User: The target is a DUF2200 domain-containing protein: MARPHIFKTSFASIYPHYIAKAEKKGRSQSEVDQIIQWLTGYTEEALQSVIDAEIDFETFFSEAPSLNPNRELIQGVVCGVRVETVDDPTMKEIRYLDKLIDELAKGKAMSQILRSSS

The starting nanobody, numbered sequentially along its chain, is: EVQLVESGGGLVQPGGSLRLSCAASGRTVDDLAMAWYRQAPGKGRELVAGILGIVITYYADSVKGRFTISRDNAKNTLYLQMNSLRPEDTAVYYCAAAEVIYDYDEGLRESAFDYWGQGTLVTVSS

Predicted structure:
């Protein structure tokens, strides 16, 4: 069942689009997975379970094991949208992921993508 | 400056299909917020569909399930695939783009878009 609103869209249906965007620029699925795991705290196994169960995007973030507090350091524009000014908390998490994948596709080093407080 | 040129409009029978194209220059479509608007005769411009992210799209209720917005970064082009067309889809269709918008409530506001094409006419009639 296709859902037009991103909150109700399964993560599994979206995940291949992130992979495809990265691979077109010579980056890897492993790097995409590292970004997702850094952002959300899902383990490799837990992430696969989410994909297999077709969990929607809203639930994916609301049930994330440990949202990284350093995600609040993410700033800038992705596809014409400024991330730090997004109001809806669920949309903001989606925009964080979008921004990080965009940085990967634009060639940014993983050490810069995965924000640290120091 | 971003420039937008629409094409692909024409006359089509009810139930038919058309694909609209919006060729962009000046900026990569991947870096823009982009949308399709339409204006029927005697009416205001209304949002049809938008792309605001890698995976985030919007559709007006009247077109959900029938229209698909997409882009091709290699061709720097935005598309609107229109299926199961109805007479009420008759309008001039406009491509719109913005370099920065603020995602206030997921909505696309007409005033957020700085760049507009000149439009392409779609007529759905027997």
């Amino acid at each position: 069942m296709a859902r037009p609103h991103i909150f109700k869209t399964s993560f599994a249906s979206i995940y291949p689009h992130y992979i495809a965007k990265a691979e077109k620029k010579g980056r890897s699925q492993s790097e995409v997975d590292q970004i997702i795991q850094w952002l959300t705290g899902y383990t490799e196994e837990a992430l696969q379970s989410v994909i297999d169960a077709e969990i929607d995007f809203e639930t994916f973030f609301s049930e994330a094991p440990s949202l990284n507090p350093n995600r609040e350091l993410i700033q800038g524009v992705v596809c014409g949208v400024r991330v730090e000014t997004v109001d809806d908390p669920t949309m903001k998490e989606i925009r964080y992921l979008d921004k990080l994948i965009d940085e990967l596709a634009k060639g940014k080093a993983m050490s810069q993508i995965l924000r640290s407080s120091s | 400056e971003v420039q937008l040129v629409e094409s692909g409009g024409g006359l089509v029978q009810p139930g038919g299909s058309l694909r609209l194209s919006c060729a962009a220059s000046g900026r990569t479509v991947d870096d823009l917020a982009m949308a399709w608007y339409r204006q029927a005769p005697g009416k205001g411009r209304e949002l049809v569909a938008g792309i605001l992210g890698i995976v985030i799209t919007y559709y007006a209720d009247s077109v959900k399930g029938r229209f698909t917005i997409s882009r091709d970064n290699a061709k720097n082009t935005l598309y609107l695939q229109m299926n199961s067309l109805r007479p009420e889809d008759t309008a001039v269709y406009y491509c719109a783009a913005a370099e920065v918008i603020y995602d206030y409530d997921e909505g696309l506001r007409e005033s957020a878009f700085d760049y507009w094409g000149q439009g392409t006419l779609v007529t759905v009639s027997s």

How does it sit on the target?

Model: In CDR2, Ile54, Val55 and Ile56 lie against target helices, reaching Ile6, Tyr18 and Met91 among others. Binder Asp31, Ala33 and Ile101 form backbone hydrogen bonds with the target loop spanning Cys79 to Arg82. In CDR1, Asp30 and Asp31 make salt bridges to target Lys21 and Lys106. All structures and binding outcomes here are computational estimates, and none has been measured.

User: What happens on swapping binder aspartate 31 to tyrosine and tyrosine 102 to glutamine?

Model: Asp31 pairs with target Lys106, and Tyr102 rests on target Arg82. The design ranks far lower than the template, meaning the best design so far, and has no reliable placement. Losing the salt bridge may matter, but either swap could be responsible.

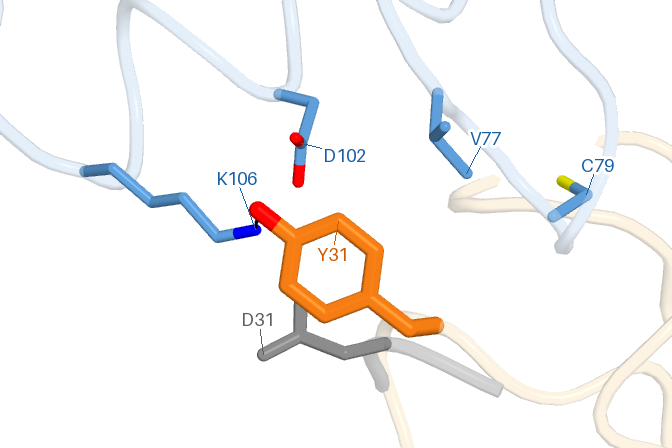
Aspartate 31 to tyrosine, with the old side chain gray, the new one orange, and target Val77, Cys79, Asp102 and Lys106 blue. Only one of the repeated predictions is pictured each time, with dashes for its possible hydrogen bonds; the description keeps to bonds found in a majority of the models.

User: What about isoleucine 101 to serine with tyrosine 104 to asparagine?

Model: Binder Ile101 bonds through its backbone to target Gly80 and Arg82, while Tyr104 has no consistent partner. This is a large predicted loss, with no dependable pose. Serine may hold the extended backbone less well than branched isoleucine, though its effect isn't isolated.

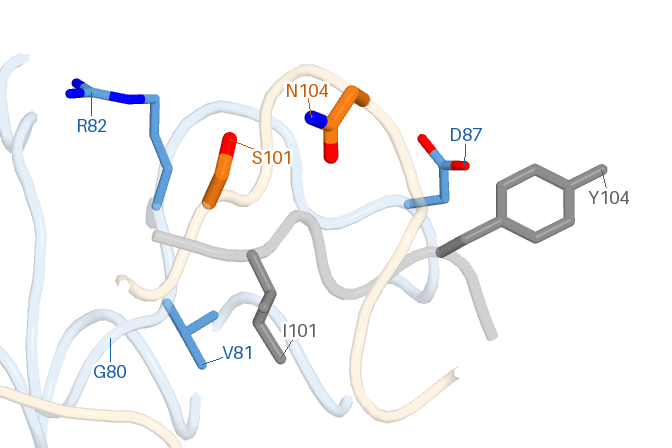
Isoleucine 101 to serine and tyrosine 104 to asparagine, overlaid on the template's pose near target Gly80, Val81, Arg82 and Asp87.

User: And leucine 32 to serine?

Model: Leu32 only grazes target Cys79 and Gly80. The swap is predicted to be very damaging and leaves the docking uncertain. Such light contacts don't explain that, so leucine perhaps supports the shape of CDR1.

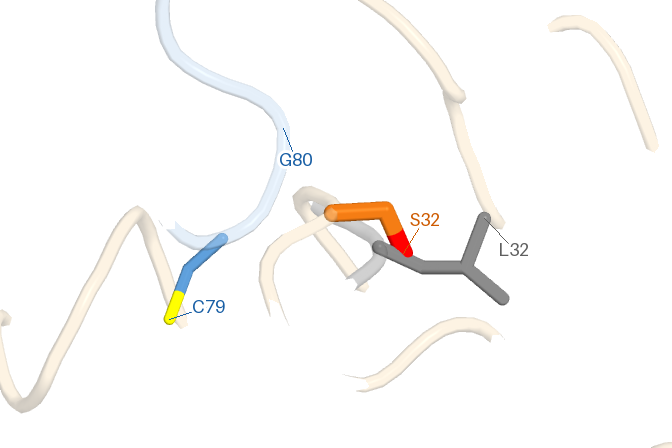
Leucine 32 to serine, overlaid on the template's pose beside target Cys79 and Gly80.

User: How does isoleucine 101 to phenylalanine fare?

Model: This isoleucine's backbone pairs with target Gly80 and Arg82. The design ranks far lower and finds no settled position. Since phenylalanine is also hydrophobic, shape probably matters here.

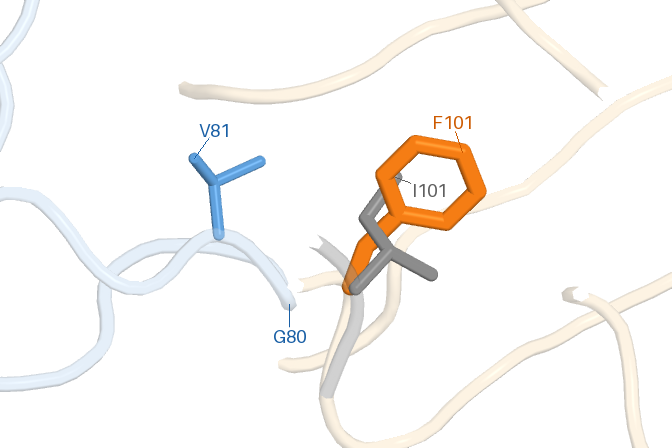
Isoleucine 101 to phenylalanine, beside target Gly80 and Val81.

User: What does glutamate 99 to tyrosine do?

Model: Glu99 brushes target Val77 and Gly80. A large predicted loss follows, without a trustworthy pose. The contacts offer no clear explanation.

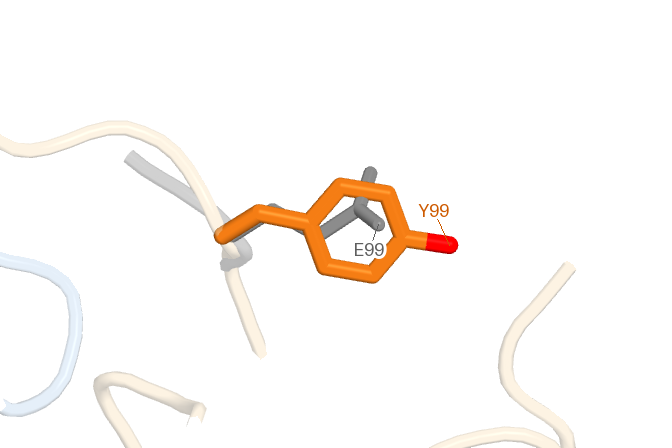
Glutamate 99 to tyrosine, overlaid on the template's pose, with no target residue close enough to draw.

User: And glycine 53 to arginine with tyrosine 102 to tryptophan?

Model: Gly53 lightly touches target Cys79, Arg95 and Asp98, and Tyr102 lies against target Arg82. The pair is predicted to be severely damaging, and the binder can't be placed with confidence. Arginine may not fit glycine's space, although tryptophan could contribute.

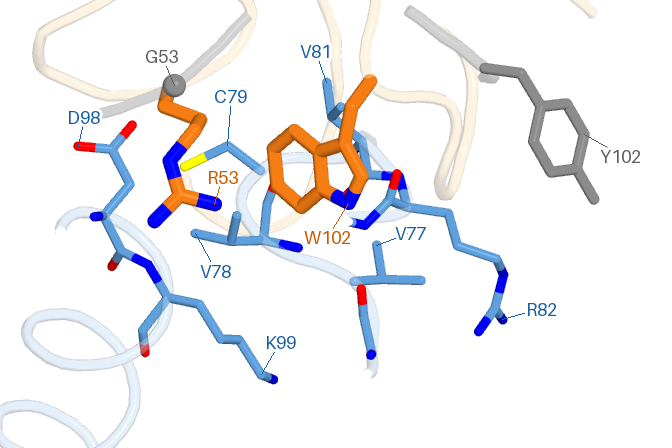
Glycine 53 to arginine and tyrosine 102 to tryptophan, overlaid on the template's pose near target residues including Cys79, Arg82 and Asp98.

User: What about alanine 33 to valine with leucine 52 to tyrosine?

Model: Ala33 bonds to target Cys79 and nestles against Gly80, while Leu52's backbone bonds to target Arg95. This design ranks far lower, with its pose unresolved. Both swaps add bulk, so either might push these backbone partners apart.

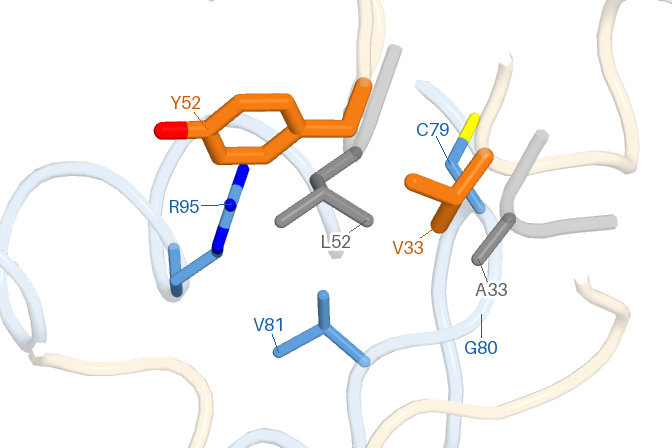
Alanine 33 to valine and leucine 52 to tyrosine, near target Cys79, Gly80, Val81 and Arg95.

User: And aspartate 30 to lysine with tyrosine 104 to leucine?

Model: Asp30 pairs with target Lys21 but also sits near the target's negative Asp102. Tyr104 has no lasting contact. The predicted loss is large, and no reliable complex emerges. The new lysine may repel Lys21, though the swaps can't be separated.

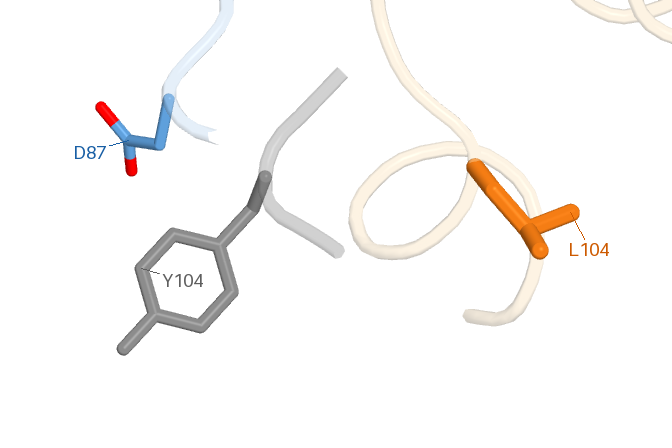
Tyrosine 104 to leucine, overlaid on the template's pose near target Asp87.

User: How about leucine 52 to alanine with tyrosine 102 to glutamate?

Model: Leu52's backbone bonds to target Arg95, and Tyr102 leans on target Arg82. The design ranks higher and becomes the template. Ala52 keeps the backbone bond, while Glu102 just reaches target Thr85. Binder Tyr58 gains a hydrogen bond to Arg95, and Val55 trades target Ile6 for His17. A smaller residue 52 may let CDR2 settle differently, but neither swap can be credited alone.

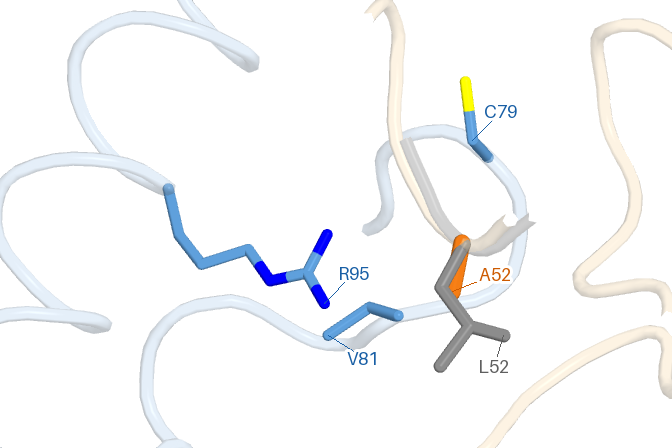
Leucine 52 to alanine, near target Cys79, Val81 and Arg95.

User: What comes of aspartate 31 to tryptophan with aspartate 103 to leucine?

Model: Asp31 bonds to target Gly80 and Lys106, while Asp103 skims target Thr85 and Asp87. The swaps are predicted to be very damaging, leaving no dependable placement. Both designs with an aromatic residue 31 give up its salt bridge, a plausible cause, but each carries a second swap.

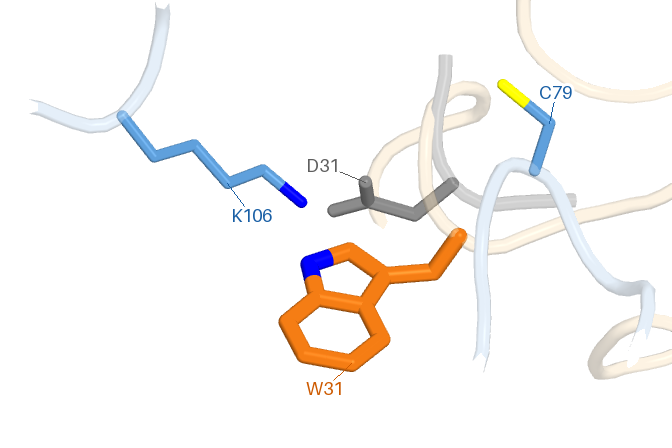
Aspartate 31 to tryptophan, overlaid on the template's pose near target Cys79 and Lys106.

User: And tyrosine 104 to glutamate with glutamate 106 to leucine?

Model: Tyr104 has no regular partner, and Glu106 rests on target Met1. The design ranks far lower. Neither new residue holds a contact, and packing on target Val77, Gly80 and Met91 is lost elsewhere. One possibility is that Glu104 is poorly suited to the neighborhood of target Asp87.

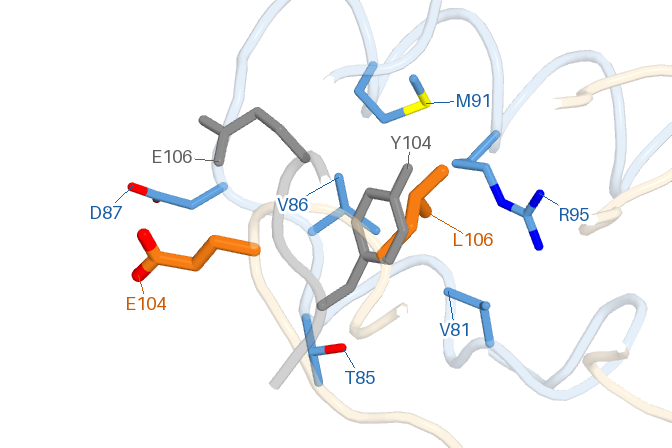
Tyrosine 104 to glutamate and glutamate 106 to leucine, with the old binder overlaid on the new pose near target Thr85, Asp87, Met91 and Arg95.

User: What about aspartate 105 to serine with glutamate 106 to leucine?

Model: Asp105 makes no persistent contact, and Glu106 touches target Met1. This is a predicted gain, and both swaps join the template. Leu106 now lies against target Pro4, Phe7, Asp88 and Met91, and Ser105 makes a backbone hydrogen bond with target Asp87. Leucine probably suits that largely nonpolar patch. It misses the patch in the previous design, so its benefit seems to depend on its neighbors.

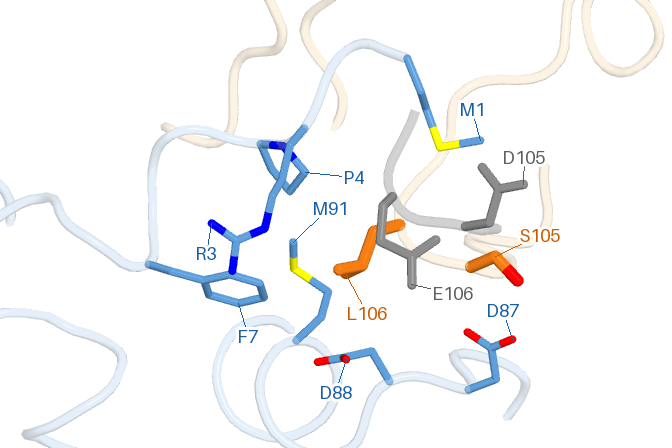
Aspartate 105 to serine and glutamate 106 to leucine, near target residues including Pro4, Phe7, Asp87 and Met91.

User: And tyrosine 104 to histidine?

Model: In this template, Tyr104 rests against target Asp87. The swap is predicted to be advantageous and is kept. His104 contacts target Thr85 and Asp87, hydrogen bonding to the former's backbone and to the latter. Binder Asp103 gains a backbone bond to Asp87 as Ser105 loses its own. The smaller ring, whose nitrogens can donate or accept hydrogen bonds, likely fits this polar loop better.

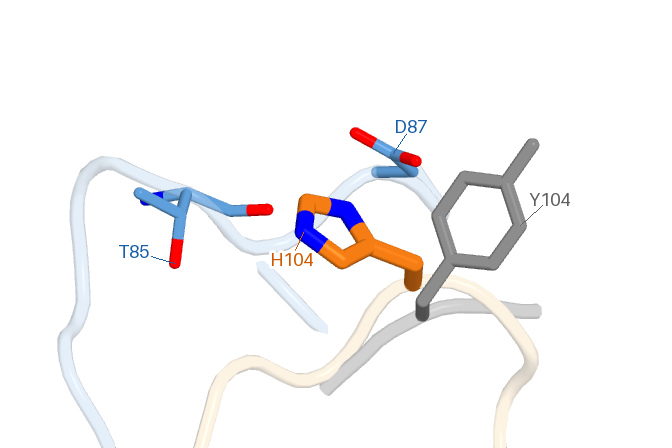
Tyrosine 104 to histidine, beside target Thr85 and Asp87.

User: What does glycine 53 to aspartate do?

Model: Gly53 sits just within reach of target Cys79, Arg95 and Asp98. The result is a large predicted loss. Asp53 gains a salt bridge to Arg95 but presses against the like-charged Asp98. Binder Ile54 loses its backbone bond to Asp98, and Asp30 its bridge to target Lys21. Crowding and repulsion probably outweigh the new pairing, and crowding would also fit the earlier arginine design.

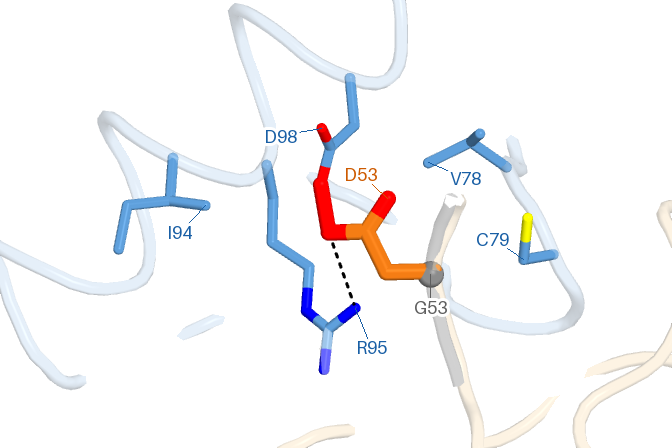
Glycine 53 to aspartate, near target Cys79, Ile94, Arg95 and Asp98.

User: How about alanine 52 to threonine with isoleucine 56 to threonine?

Model: Ala52's backbone bonds to target Arg95, and Ile56 sits among target Ile6, Met91, Ile94 and Arg95. The design ranks far lower. Both threonines hydrogen bond to Arg95, and Thr52 touches target Val81, but residue 56 loses Ile94 and binder His104 no longer packs against target Asp87. A hydroxyl in the nonpolar patch may be costly, as may extra bulk at 52.

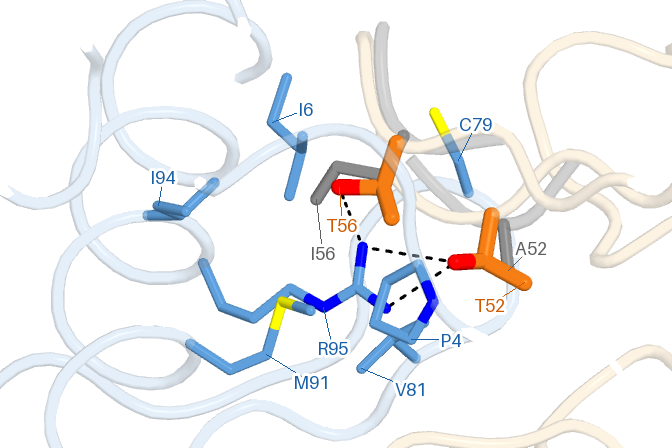
Alanine 52 to threonine and isoleucine 56 to threonine, near target Ile6, Val81, Met91, Ile94 and Arg95.

User: And histidine 104 to aspartate with serine 111 to aspartate?

Model: His104 bonds to target Thr85 and Asp87, while Ser111 has no stable partner. The pair is predicted to be strongly damaging. Asp104 bridges to target Arg95 instead, Asp111 stays unengaged, and binder Tyr58 loses its bond to Arg95. As with glutamate at 104, repulsion from Asp87 may rearrange CDR3, though neither acid appears alone.

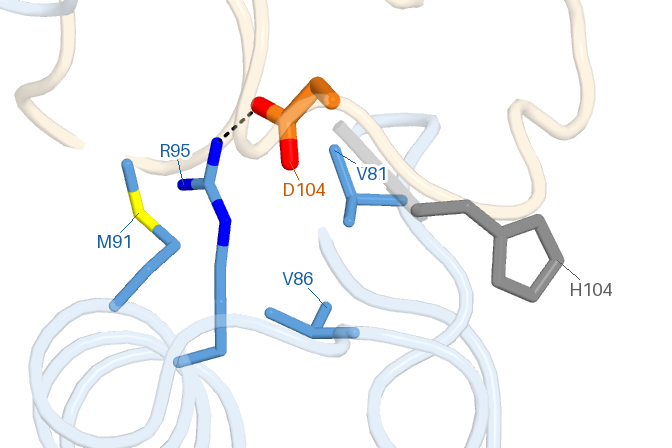
Histidine 104 to aspartate, with the old binder overlaid on the new pose near target Val81, Val86, Met91 and Arg95.

User: Which design ranks highest overall?

Model: The one carrying Ala52, Glu102, His104, Ser105 and Leu106: EVQLVESGGGLVQPGGSLRLSCAASGRTVDDLAMAWYRQAPGKGRELVAGIAGIVITYYADSVKGRFTISRDNAKNTLYLQMNSLRPEDTAVYYCAAAEVIEDHSLGLRESAFDYWGQGTLVTVSS

It ranks far higher than the start, with a confidently predicted interface.

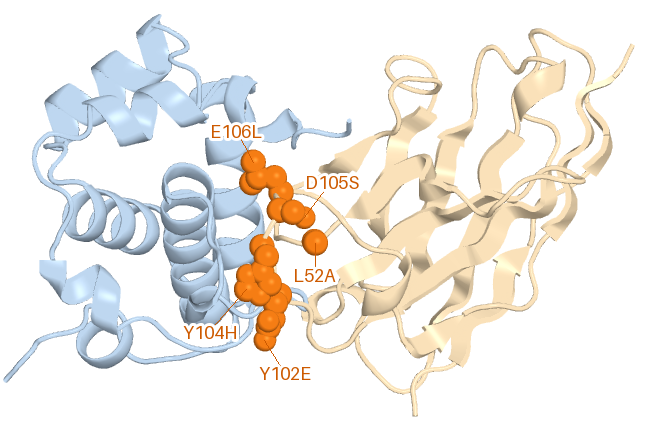
The whole final complex, with the target pale blue, the binder pale orange and the changed side chains as orange spheres.

User: So what does this target want from a binder?

Model: The predictions favor nonpolar side chains at binder positions 54 to 56 against the target helices, and Leu106, alongside Ser105, on the patch around target Phe7 and Met91. They favor histidine at 104 for bonding to target Thr85 and Asp87, and aspartates at 30 and 31 facing the target's lysines. Target Arg95 is held by the binder's Ala52 backbone, Tyr58 and a salt bridge from Asp103.

Near the target loop around Gly80, they favor small residues at binder positions 33, 52 and 53, and keeping Leu32, Glu99 and Ile101, where even single swaps bring large predicted losses. They disfavor aspartate at 53 and, less certainly because those swaps come in pairs, acids at 104, a polar residue at 56, and added bulk at 31, 33 or 52.